User: The target is a YlxR domain-containing protein from Actinomycetes.

Target sequence: MSADGVDSTLVTRTCIGCRSRDAVTALVRLVAVPGETTTVVTPDPRRSMPGRGAHLHPDPRCLELARRRKAFGRALRLEGPLDLTPLDAVADRTMHQ

Starting nanobody, numbered sequentially along the chain: QLQLVESGGGLVQPGGSLRLSCEASGFTVIYFGMAWYRQAPGKQRELVAFIYIGGETKYADSVKGRFTISRDNAKNTVYLQMNSLRPEDTAIYYCAKKGGPPGPNEVDYWGKGTPVTVSS

Structure prediction before any mutation:
């Protein structure tokens, strides 16, 4: 279905990496999911999973900024160690440079 | 390594249909904006259809109601269903991967293109 909904293009969020605002349709939502020993930061590209979300450009620069700033725990209101492994799929490896 | 491989182009009569496929490797299509562009001889490359992160779509006015962009996450593939084809749809069609932060209409990566000819 071709939806030209103006409302979906008006929704903005802040990227936790670069701190710029963008349409939610340009960002990957991230949620915390309990793992066996750590909390797993999990991509939610369809924006359907429950819980507090953070948003990130799917870009290695934004991922690196968020890692260096320790933004995931703060944005998701989490303490303790986080498993960020699933976020490797969000950043294009050929753009890693 | 990142690749986009288009297929499904060919010669078709006006009023006919084609489905183009763009198989991606080296990244996961649902985490990026993906698009189809086209370029007719002597013209600039133009956006045809866009699918955003989350699945929302956008189309050029010239193709609305006739073309549908979609994707199959299991096959890591983006499609363009083209119905009611017209001679002015004749072009090379390119699959494109969009990058992350907004910039001046940046495409990160272009496919090789698949030619479509609509003629009687």
């Amino acid at each position: 279905m071709s939806a030209d909904g103006v409302d979906s293009t008006l929704v903005t969020r802040t990227c936790i990496g670069c701190r710029s605002r963008d349409a939610v349709t340009a960002l990957v939502r991230l949620v915390a999911v309990p793992g066996e020993t750590t909390t797993v930061v999990t991509p939610d590209p369809r924006r359907s999973m429950p819980g507090r979300g953070a948003h990130l450009h799917p870009d290695p620069r934004c991922l690196e900024l968020a890692r260096r700033r320790k933004a995931f725990g703060r944005a998701l209101r989490l303490e303790g160690p986080l498993d960020l492994t699933p976020l490797d799929a969000v950043a294009d490896r050929t753009m890693h440079q | 390594q990142l690749q986009l491989v288009e297929s499904g182009g060919g010669l078709v009569q006006p009023g006919g249909s084609l489905r183009l496929s763009c198989e991606a490797s080296g990244f996961t299509v649902i985490y990026f904006g993906m698009a189809w562009y086209r370029q007719a001889p002597g013209k600039q490359r133009e956006l045809v259809a866009f699918i955003y992160i989350g699945g929302e779509t956008k189309y050029a006015d010239s193709v609305k109601g006739r073309f549908t962009i979609s994707r199959d996450n299991a096959k890591n593939t983006v499609y363009l269903q083209m119905n009611s084809l017209r001679p002015e749809d004749t072009a090379i069609y390119y699959c494109a991967k969009k990058g992350g932060p907004p910039g001046p209409n940046e495409v990160d990566y272009w496919g090789k293109g698949t030619p479509v000819t609509v003629s009687s």

All structures and binding effects here are computed, and would need experiments to confirm them.

Can G103N, in the binder's CDR3, be regarded as beneficial for engaging the target?

Expert: No, it is predicted to be detrimental. Gly103 has no lasting contact with the target, and with asparagine the binder cannot be placed reliably. No lost contact explains this, though the loop may need glycine's flexibility. The starting design remains the parent.

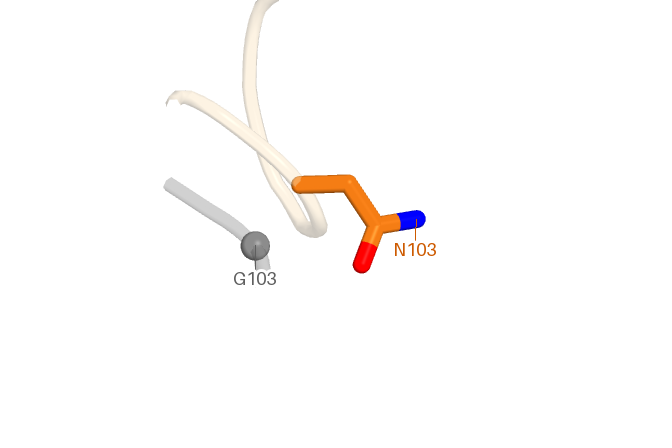
G103N, with the old side chain in gray and the new in orange; target residues, blue elsewhere, are too distant to appear. Dashes in these pictures mark polar contacts in a single prediction; the text goes by what most predictions agree on, which may be fewer bonds.

User: Does F32R, in CDR1, weaken or strengthen the association?

Expert: It is predicted to strengthen it. Phe32 rests against the target's Pro58 and Asp92. Arginine keeps the Pro58 contact, forms a salt bridge with Asp92 and hydrogen-bonds to the target backbone at Pro58 and Val90. A positive hydrogen-bond donor probably suits this acidic spot better than a nonpolar ring. The binder shifts, parting its Glu56 from target Thr25 and its Pro102 from target His57. This candidate becomes the parent.

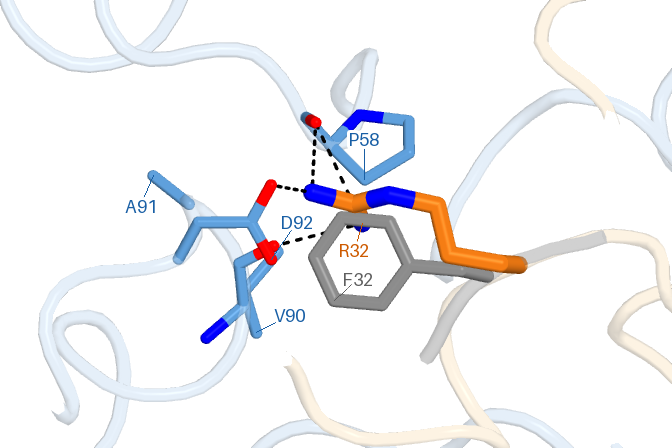
F32R beside target Pro58, Val90, Ala91 and Asp92.

User: I'm deciding whether to order I53T, in CDR2. Does it bind better or worse than the parent?

Expert: Far worse; predicted binding drops sharply. Ile53 nestles among the target's Thr25, Ala26, Leu27, Val28 and Pro45, while the threonine candidate has no dependable bound arrangement. Threonine is probably too small and polar for this largely hydrophobic patch, so Ile53 stays.

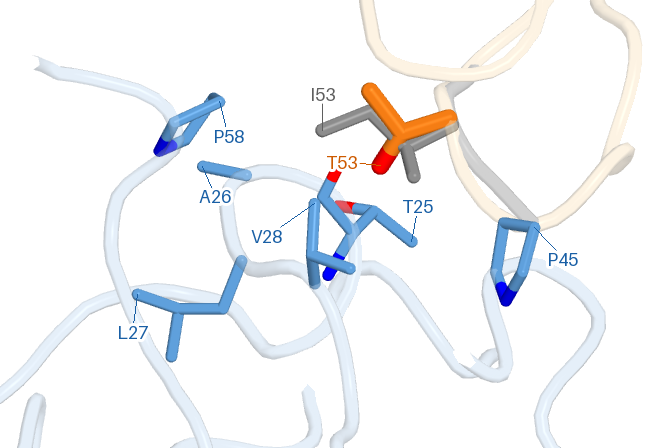
I53T laid onto the parent's pose, with target Thr25 to Val28, Pro45 and Pro58.

User: Can you tell me whether binding gets worse or better with G54M?

Expert: Much worse, by prediction. Gly54 in CDR2 only grazes the target's Pro45, Arg46 and Arg47, and methionine leaves the binder's position uncertain. There may be no room for a side chain, or the turn may need a shape that favors glycine. The parent stands.

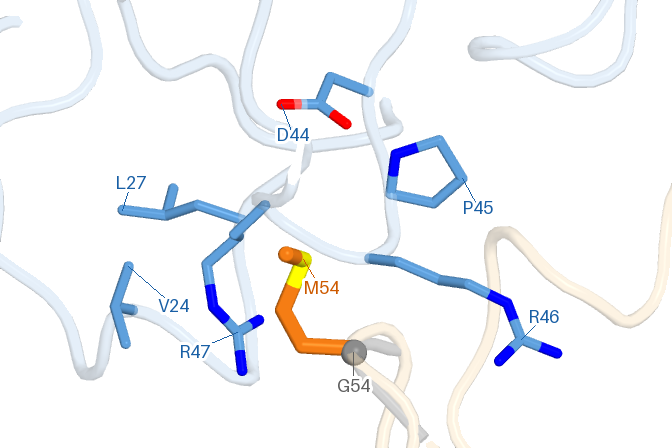
G54M laid onto the parent's pose, near target Asp44 to Arg47.

User: Is R32F with I53L likely to strengthen binding?

Expert: No, the pair is predicted to weaken it greatly, and no convincing complex emerges. Restoring Phe32 gives up arginine's salt bridge and hydrogen bonds, undoing an earlier gain. Leucine branches differently from Ile53 and may fit less well around target Leu27 and Val28, but its share is not isolated. Neither edit is kept.

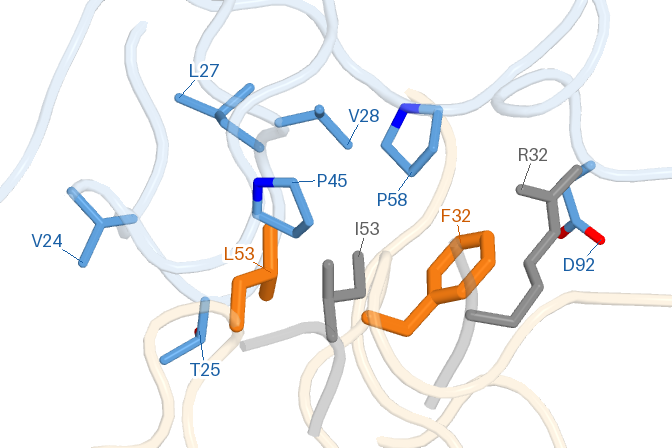
R32F and I53L with target Leu27, Val28, Pro45, Pro58 and Asp92.

User: Can Y31N with G54P be regarded as beneficial?

Expert: No, it is computed to be highly detrimental. Tyr31 in CDR1 lies against the target's Val28, Pro43, Pro45, Ala89 and Val90, a nonpolar surface that asparagine would cover poorly. Proline at binder position 54 restricts the backbone and removes its amide hydrogen. Either could explain why this candidate finds no settled position, and both are dropped.

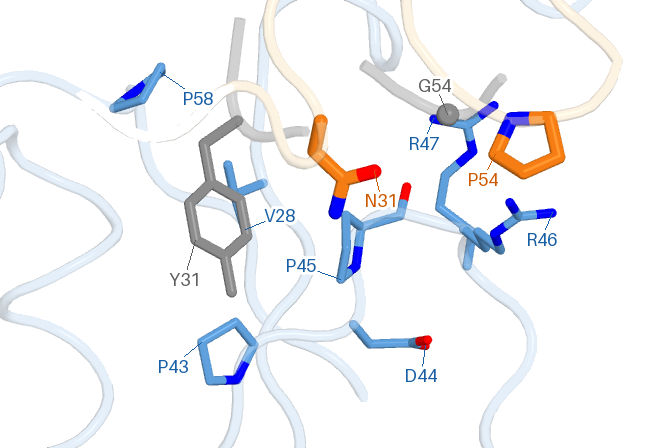
Y31N and G54P laid onto the parent's pose, with target Val28 and Pro43 to Arg47.

User: Does T28D with P101Y weaken or strengthen the association?

Expert: It strengthens it greatly in the predictions. In CDR3, Pro101 has no consistent contact, whereas Tyr101 reaches the target's Asp59, Arg61 and Cys62. Binder position 28, in CDR1, only brushes target Ala89 before and after. Elsewhere, backbone hydrogen bonds form from binder Ile53 to target Arg47 and from binder Gly54 to target Pro45, and binder Lys97 gains a salt bridge with target Asp92. The credit cannot be divided between the edits, and both enter the parent.

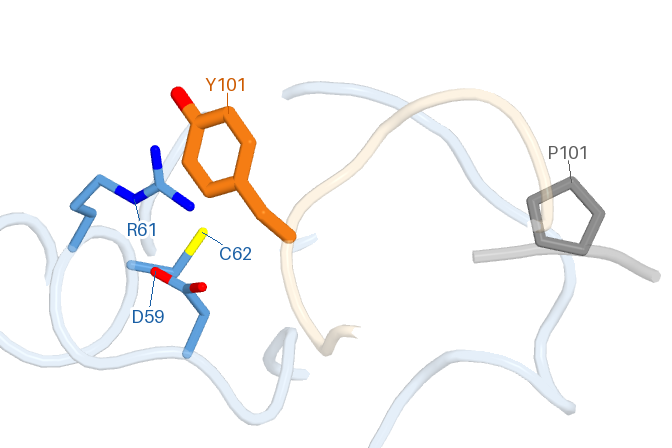
P101Y, with the old binder laid onto the new pose, near target Asp59, Arg61 and Cys62.

User: I'm considering ordering Y101A. Does it bind better or worse than this new parent?

Expert: Better; predicted binding improves. Alanine gives up the ring's packing on target Asp59, Arg61 and Cys62, and only skims His57 and Asp59. In exchange, binder Pro102 meets target Cys62, binder Leu2 meets target Asp92, and binder Phe27 gains a backbone hydrogen bond to target Arg93. The ring is evidently dispensable, and a small residue may let its neighbors settle closer. Ala101 is carried forward.

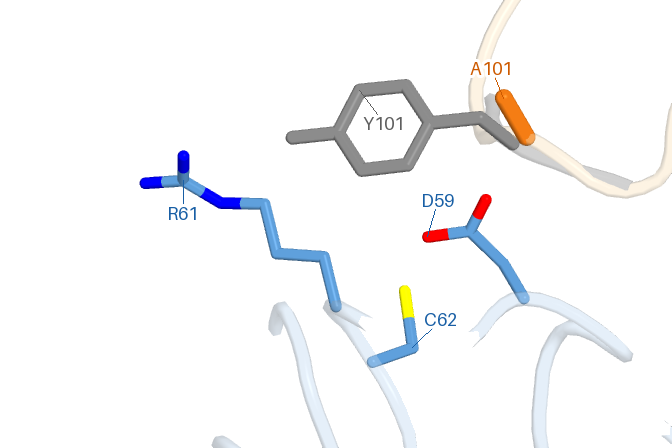
Y101A beside target Asp59, Arg61 and Cys62.

User: Does binding get worse or better with P102T?

Expert: Much worse, according to the predictions. Pro102 sits against the target's Cys18, His57 and Cys62, while threonine holds no stable contact. The hydrogen bonds from binder Phe27 to target Arg93 and from binder Arg32 to target Pro58 also disappear. Proline probably supplies both a compact packing surface and a useful loop shape, and it stays.

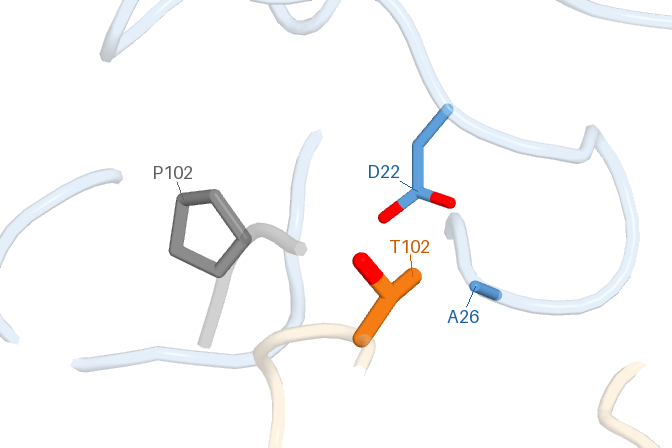
P102T, with the old binder laid onto the new pose, near target Asp22 and Ala26.

User: Is R32Y with G100A likely to strengthen binding?

Expert: No, it is expected to weaken it severely, with no reliable placement on the target. Tyrosine cannot replace Arg32's salt bridge to target Asp92. Gly100 in CDR3 lightly touches target His57, Pro58 and Asp59, where even a methyl group might crowd the loop. The two effects are not separated, and the parent is unchanged.

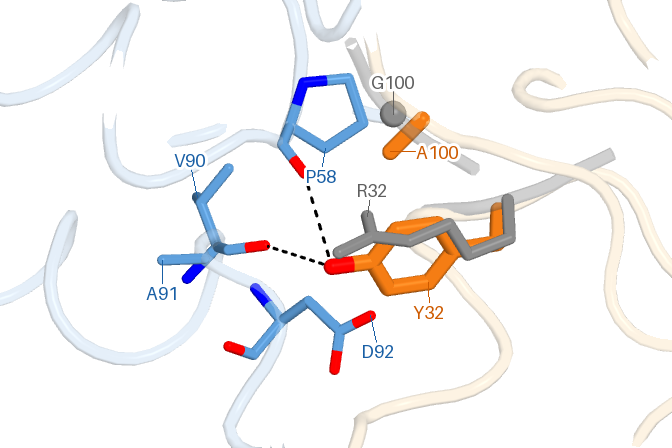
R32Y and G100A with target Pro58, Val90, Ala91 and Asp92.

User: Can G100I with P102K be considered beneficial?

Expert: No, it is predicted to be very detrimental, and the bound arrangement becomes uncertain. Isoleucine adds bulk where Gly100 skirts the target. Lysine replaces the rigid ring against target Cys18, His57 and Cys62 with a flexible, charged chain. Either could unsettle CDR3, and neither is kept.

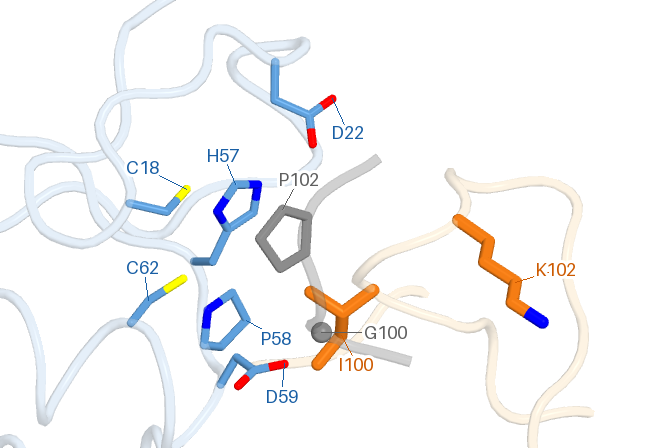
G100I and P102K near target Cys18, His57, Pro58, Asp59 and Cys62.

User: Does I53M weaken or strengthen the association?

Expert: It weakens the modelled association greatly. Methionine still touches the target's Leu27, Val28 and Pro58, and trades Ala26 for Pro45, but Ile53's backbone hydrogen bonds with target Thr25 and Arg47 vanish. Binder Gly54 also loses its bond to target Pro45, and binder Glu56 leaves target Thr25. Hydrophobicity alone seems insufficient: isoleucine's shape probably positions the CDR2 backbone for bonding. Ile53 stays.

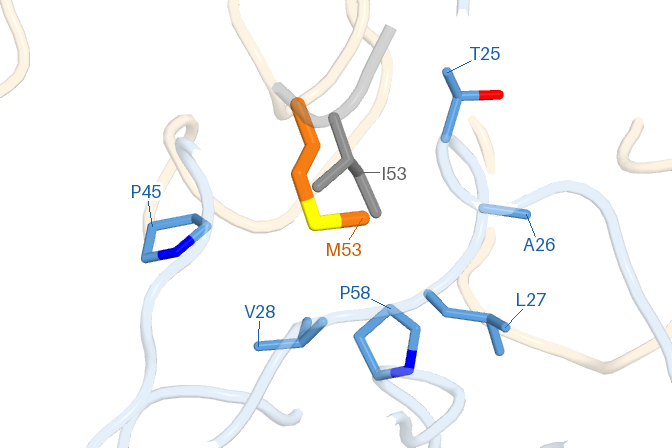
I53M among target Thr25 to Val28, Pro45 and Pro58.

User: I'm deciding whether to order Y31F. Does it bind better or worse than the parent?

Expert: Neither; predicted binding is about the same. Phenylalanine covers the same target residues as tyrosine: Val28, Pro43, Pro45, Ala89 and Val90. This suggests that the ring does the work and the hydroxyl adds little. The parent keeps Tyr31.

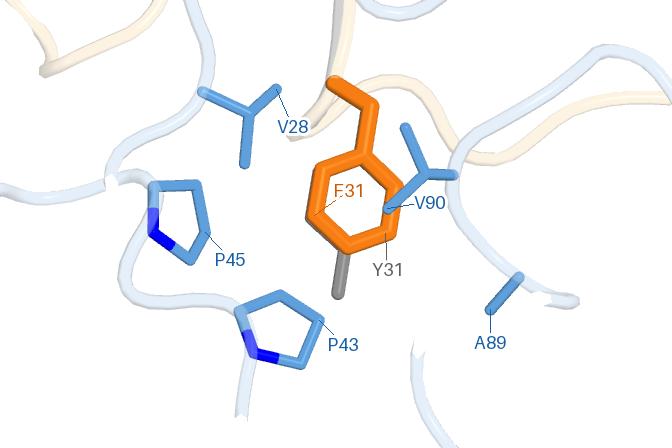
Y31F with target Val28, Pro43, Pro45, Ala89 and Val90.

User: Can you tell me whether binding gets worse or better with F27H and R32W together?

Expert: Far worse is the prediction, with no well-defined complex. Phe27 in CDR1 leans on target Asp92 and makes a backbone hydrogen bond to Arg93, and the more polar histidine may sit differently. Tryptophan is bulky and lacks the charge that pairs Arg32 with target Asp92. That fits the earlier preference for arginine over phenylalanine, though neither edit is isolated. Both are dropped.

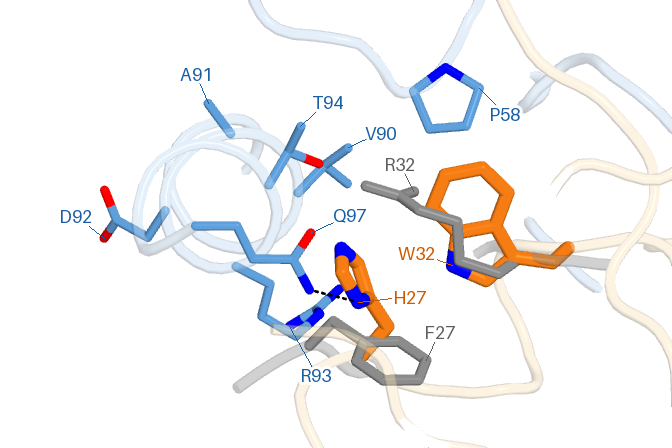
F27H and R32W near target Pro58 and Val90 to Thr94.

User: Is P102H likely to strengthen binding?

Expert: No, it is predicted to weaken it sharply. Histidine loses proline's packing on target Cys18, His57 and Cys62 and merely grazes Arg61. Binder Ala101 picks up target His57, but binder Leu2 leaves target Asp92 and binder Phe27 loses its bond to target Arg93. As with threonine, replacing this proline seems to disturb distant contacts too. Pro102 stays.

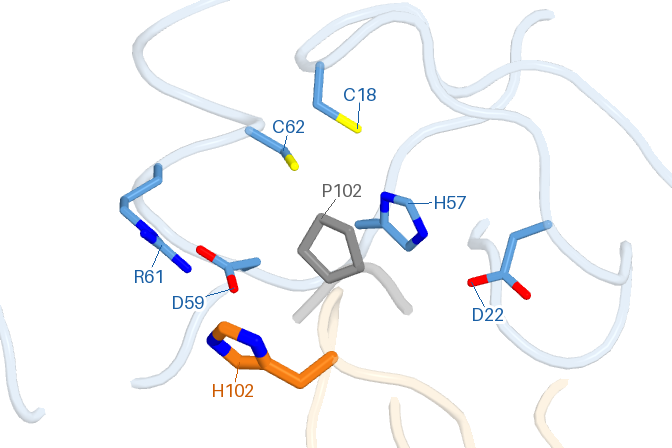
P102H with target Cys18, His57, Arg61 and Cys62.

User: Can I53L with P102L be regarded as beneficial?

Expert: No, the computed effect is strongly detrimental, and the binder has no trustworthy placement. Both positions remain nonpolar, but leucine changes the branching against target Leu27 and Val28 and removes the ring against target Cys18, His57 and Cys62. Shape probably matters at one or both sites. The parent stands.

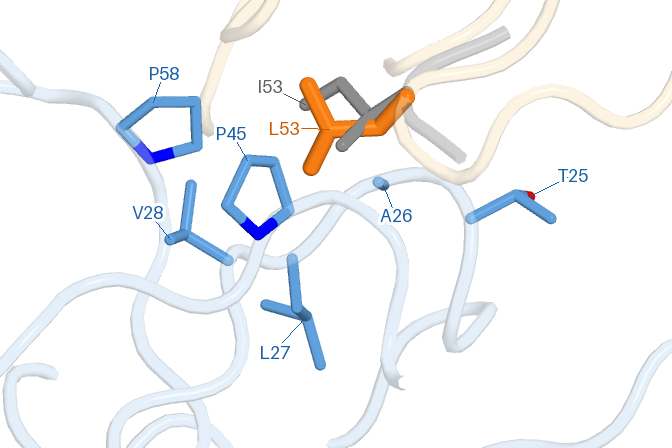
I53L beside target Thr25 to Val28, Pro45 and Pro58.

User: Does K97R with G100Y weaken or strengthen the association?

Expert: It is predicted to weaken it greatly. Arg97 preserves lysine's salt bridge with target Asp92, and Tyr100 makes contact with target Asp59 and Arg61, where glycine scarcely reaches the surface. However, binder Leu2 and Phe27 both leave target Asp92, and binder Arg32 loses its hydrogen bond to target Pro58. Added bulk from either edit may displace these contacts, and neither is kept.

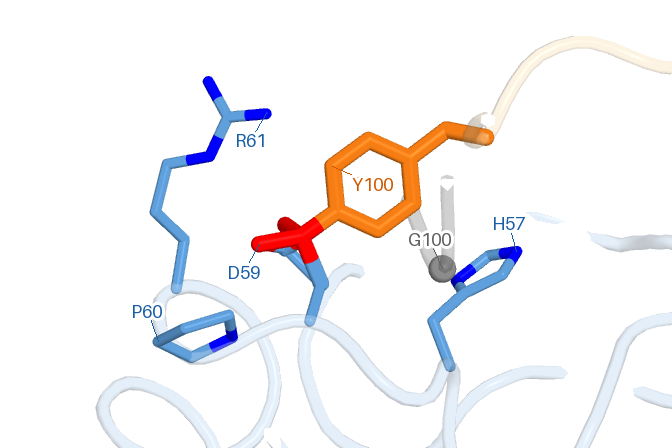
G100Y, with the old binder laid onto the new pose, near target His57, Asp59, Pro60 and Arg61.

User: I'm weighing an order for I53L with E56D. Does it bind better or worse than the parent?

Expert: Worse; predicted binding drops. Leu53 keeps the backbone hydrogen bonds with target Thr25 and Arg47 and most of the packing, exchanging target Ala26 for Pro45. Asp56 loses Glu56's contact with target Thr25 and its salt bridge with Arg47. The shorter acid probably cannot reach, although leucine may share the cost. The parent is retained.

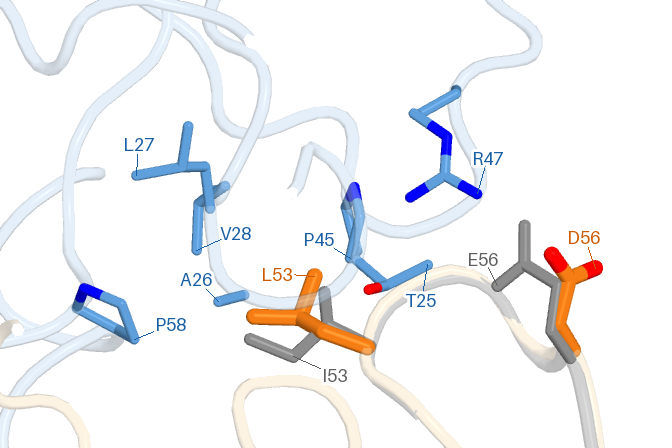
I53L and E56D with target Thr25 to Val28, Pro45 and Arg47.

User: Which candidate is best overall?

Expert: The one carrying T28D, F32R and P101A, which is predicted to bind far better than the start, with a confidently modelled interface.

Its sequence: QLQLVESGGGLVQPGGSLRLSCEASGFDVIYRGMAWYRQAPGKQRELVAFIYIGGETKYADSVKGRFTISRDNAKNTVYLQMNSLRPEDTAIYYCAKKGGAPGPNEVDYWGKGTPVTVSS

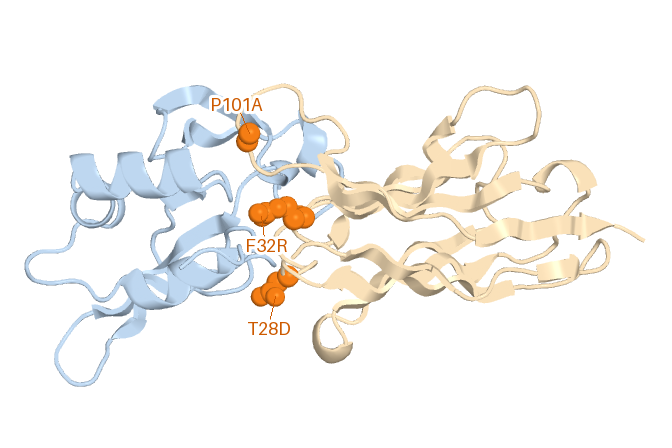
The final complex, with the target pale blue, the binder pale orange and the side chains changed by T28D, F32R and P101A as orange spheres.

User: What does this target want from a binder?

Expert: In CDR1, the predictions favor an aromatic ring at position 31, tyrosine or phenylalanine, over the target's nonpolar patch around Val28 and Pro45. They favor arginine at binder position 32, bonding to the target backbone and joining binder Lys97 in pairing with target Asp92. Binder Asp28 forms a salt bridge with target Arg93 in the final model, though its own contribution is untested.

In CDR2, they favor Ile53 and Gly54, which combine close packing with backbone hydrogen bonds, and Glu56, an acid long enough to reach target Arg47. In CDR3, they favor a small alanine at 101, proline at 102 against target Cys18, His57 and Cys62, and glycine at 103. Glycine also seems preferable at 100, though only paired edits test it.

They disfavor losing the charge at binder position 32, reshaping Ile53, replacing Pro102 or adding side chains at these loop glycines. Extra contact from a larger residue is no sure gain when contacts elsewhere are lost with it.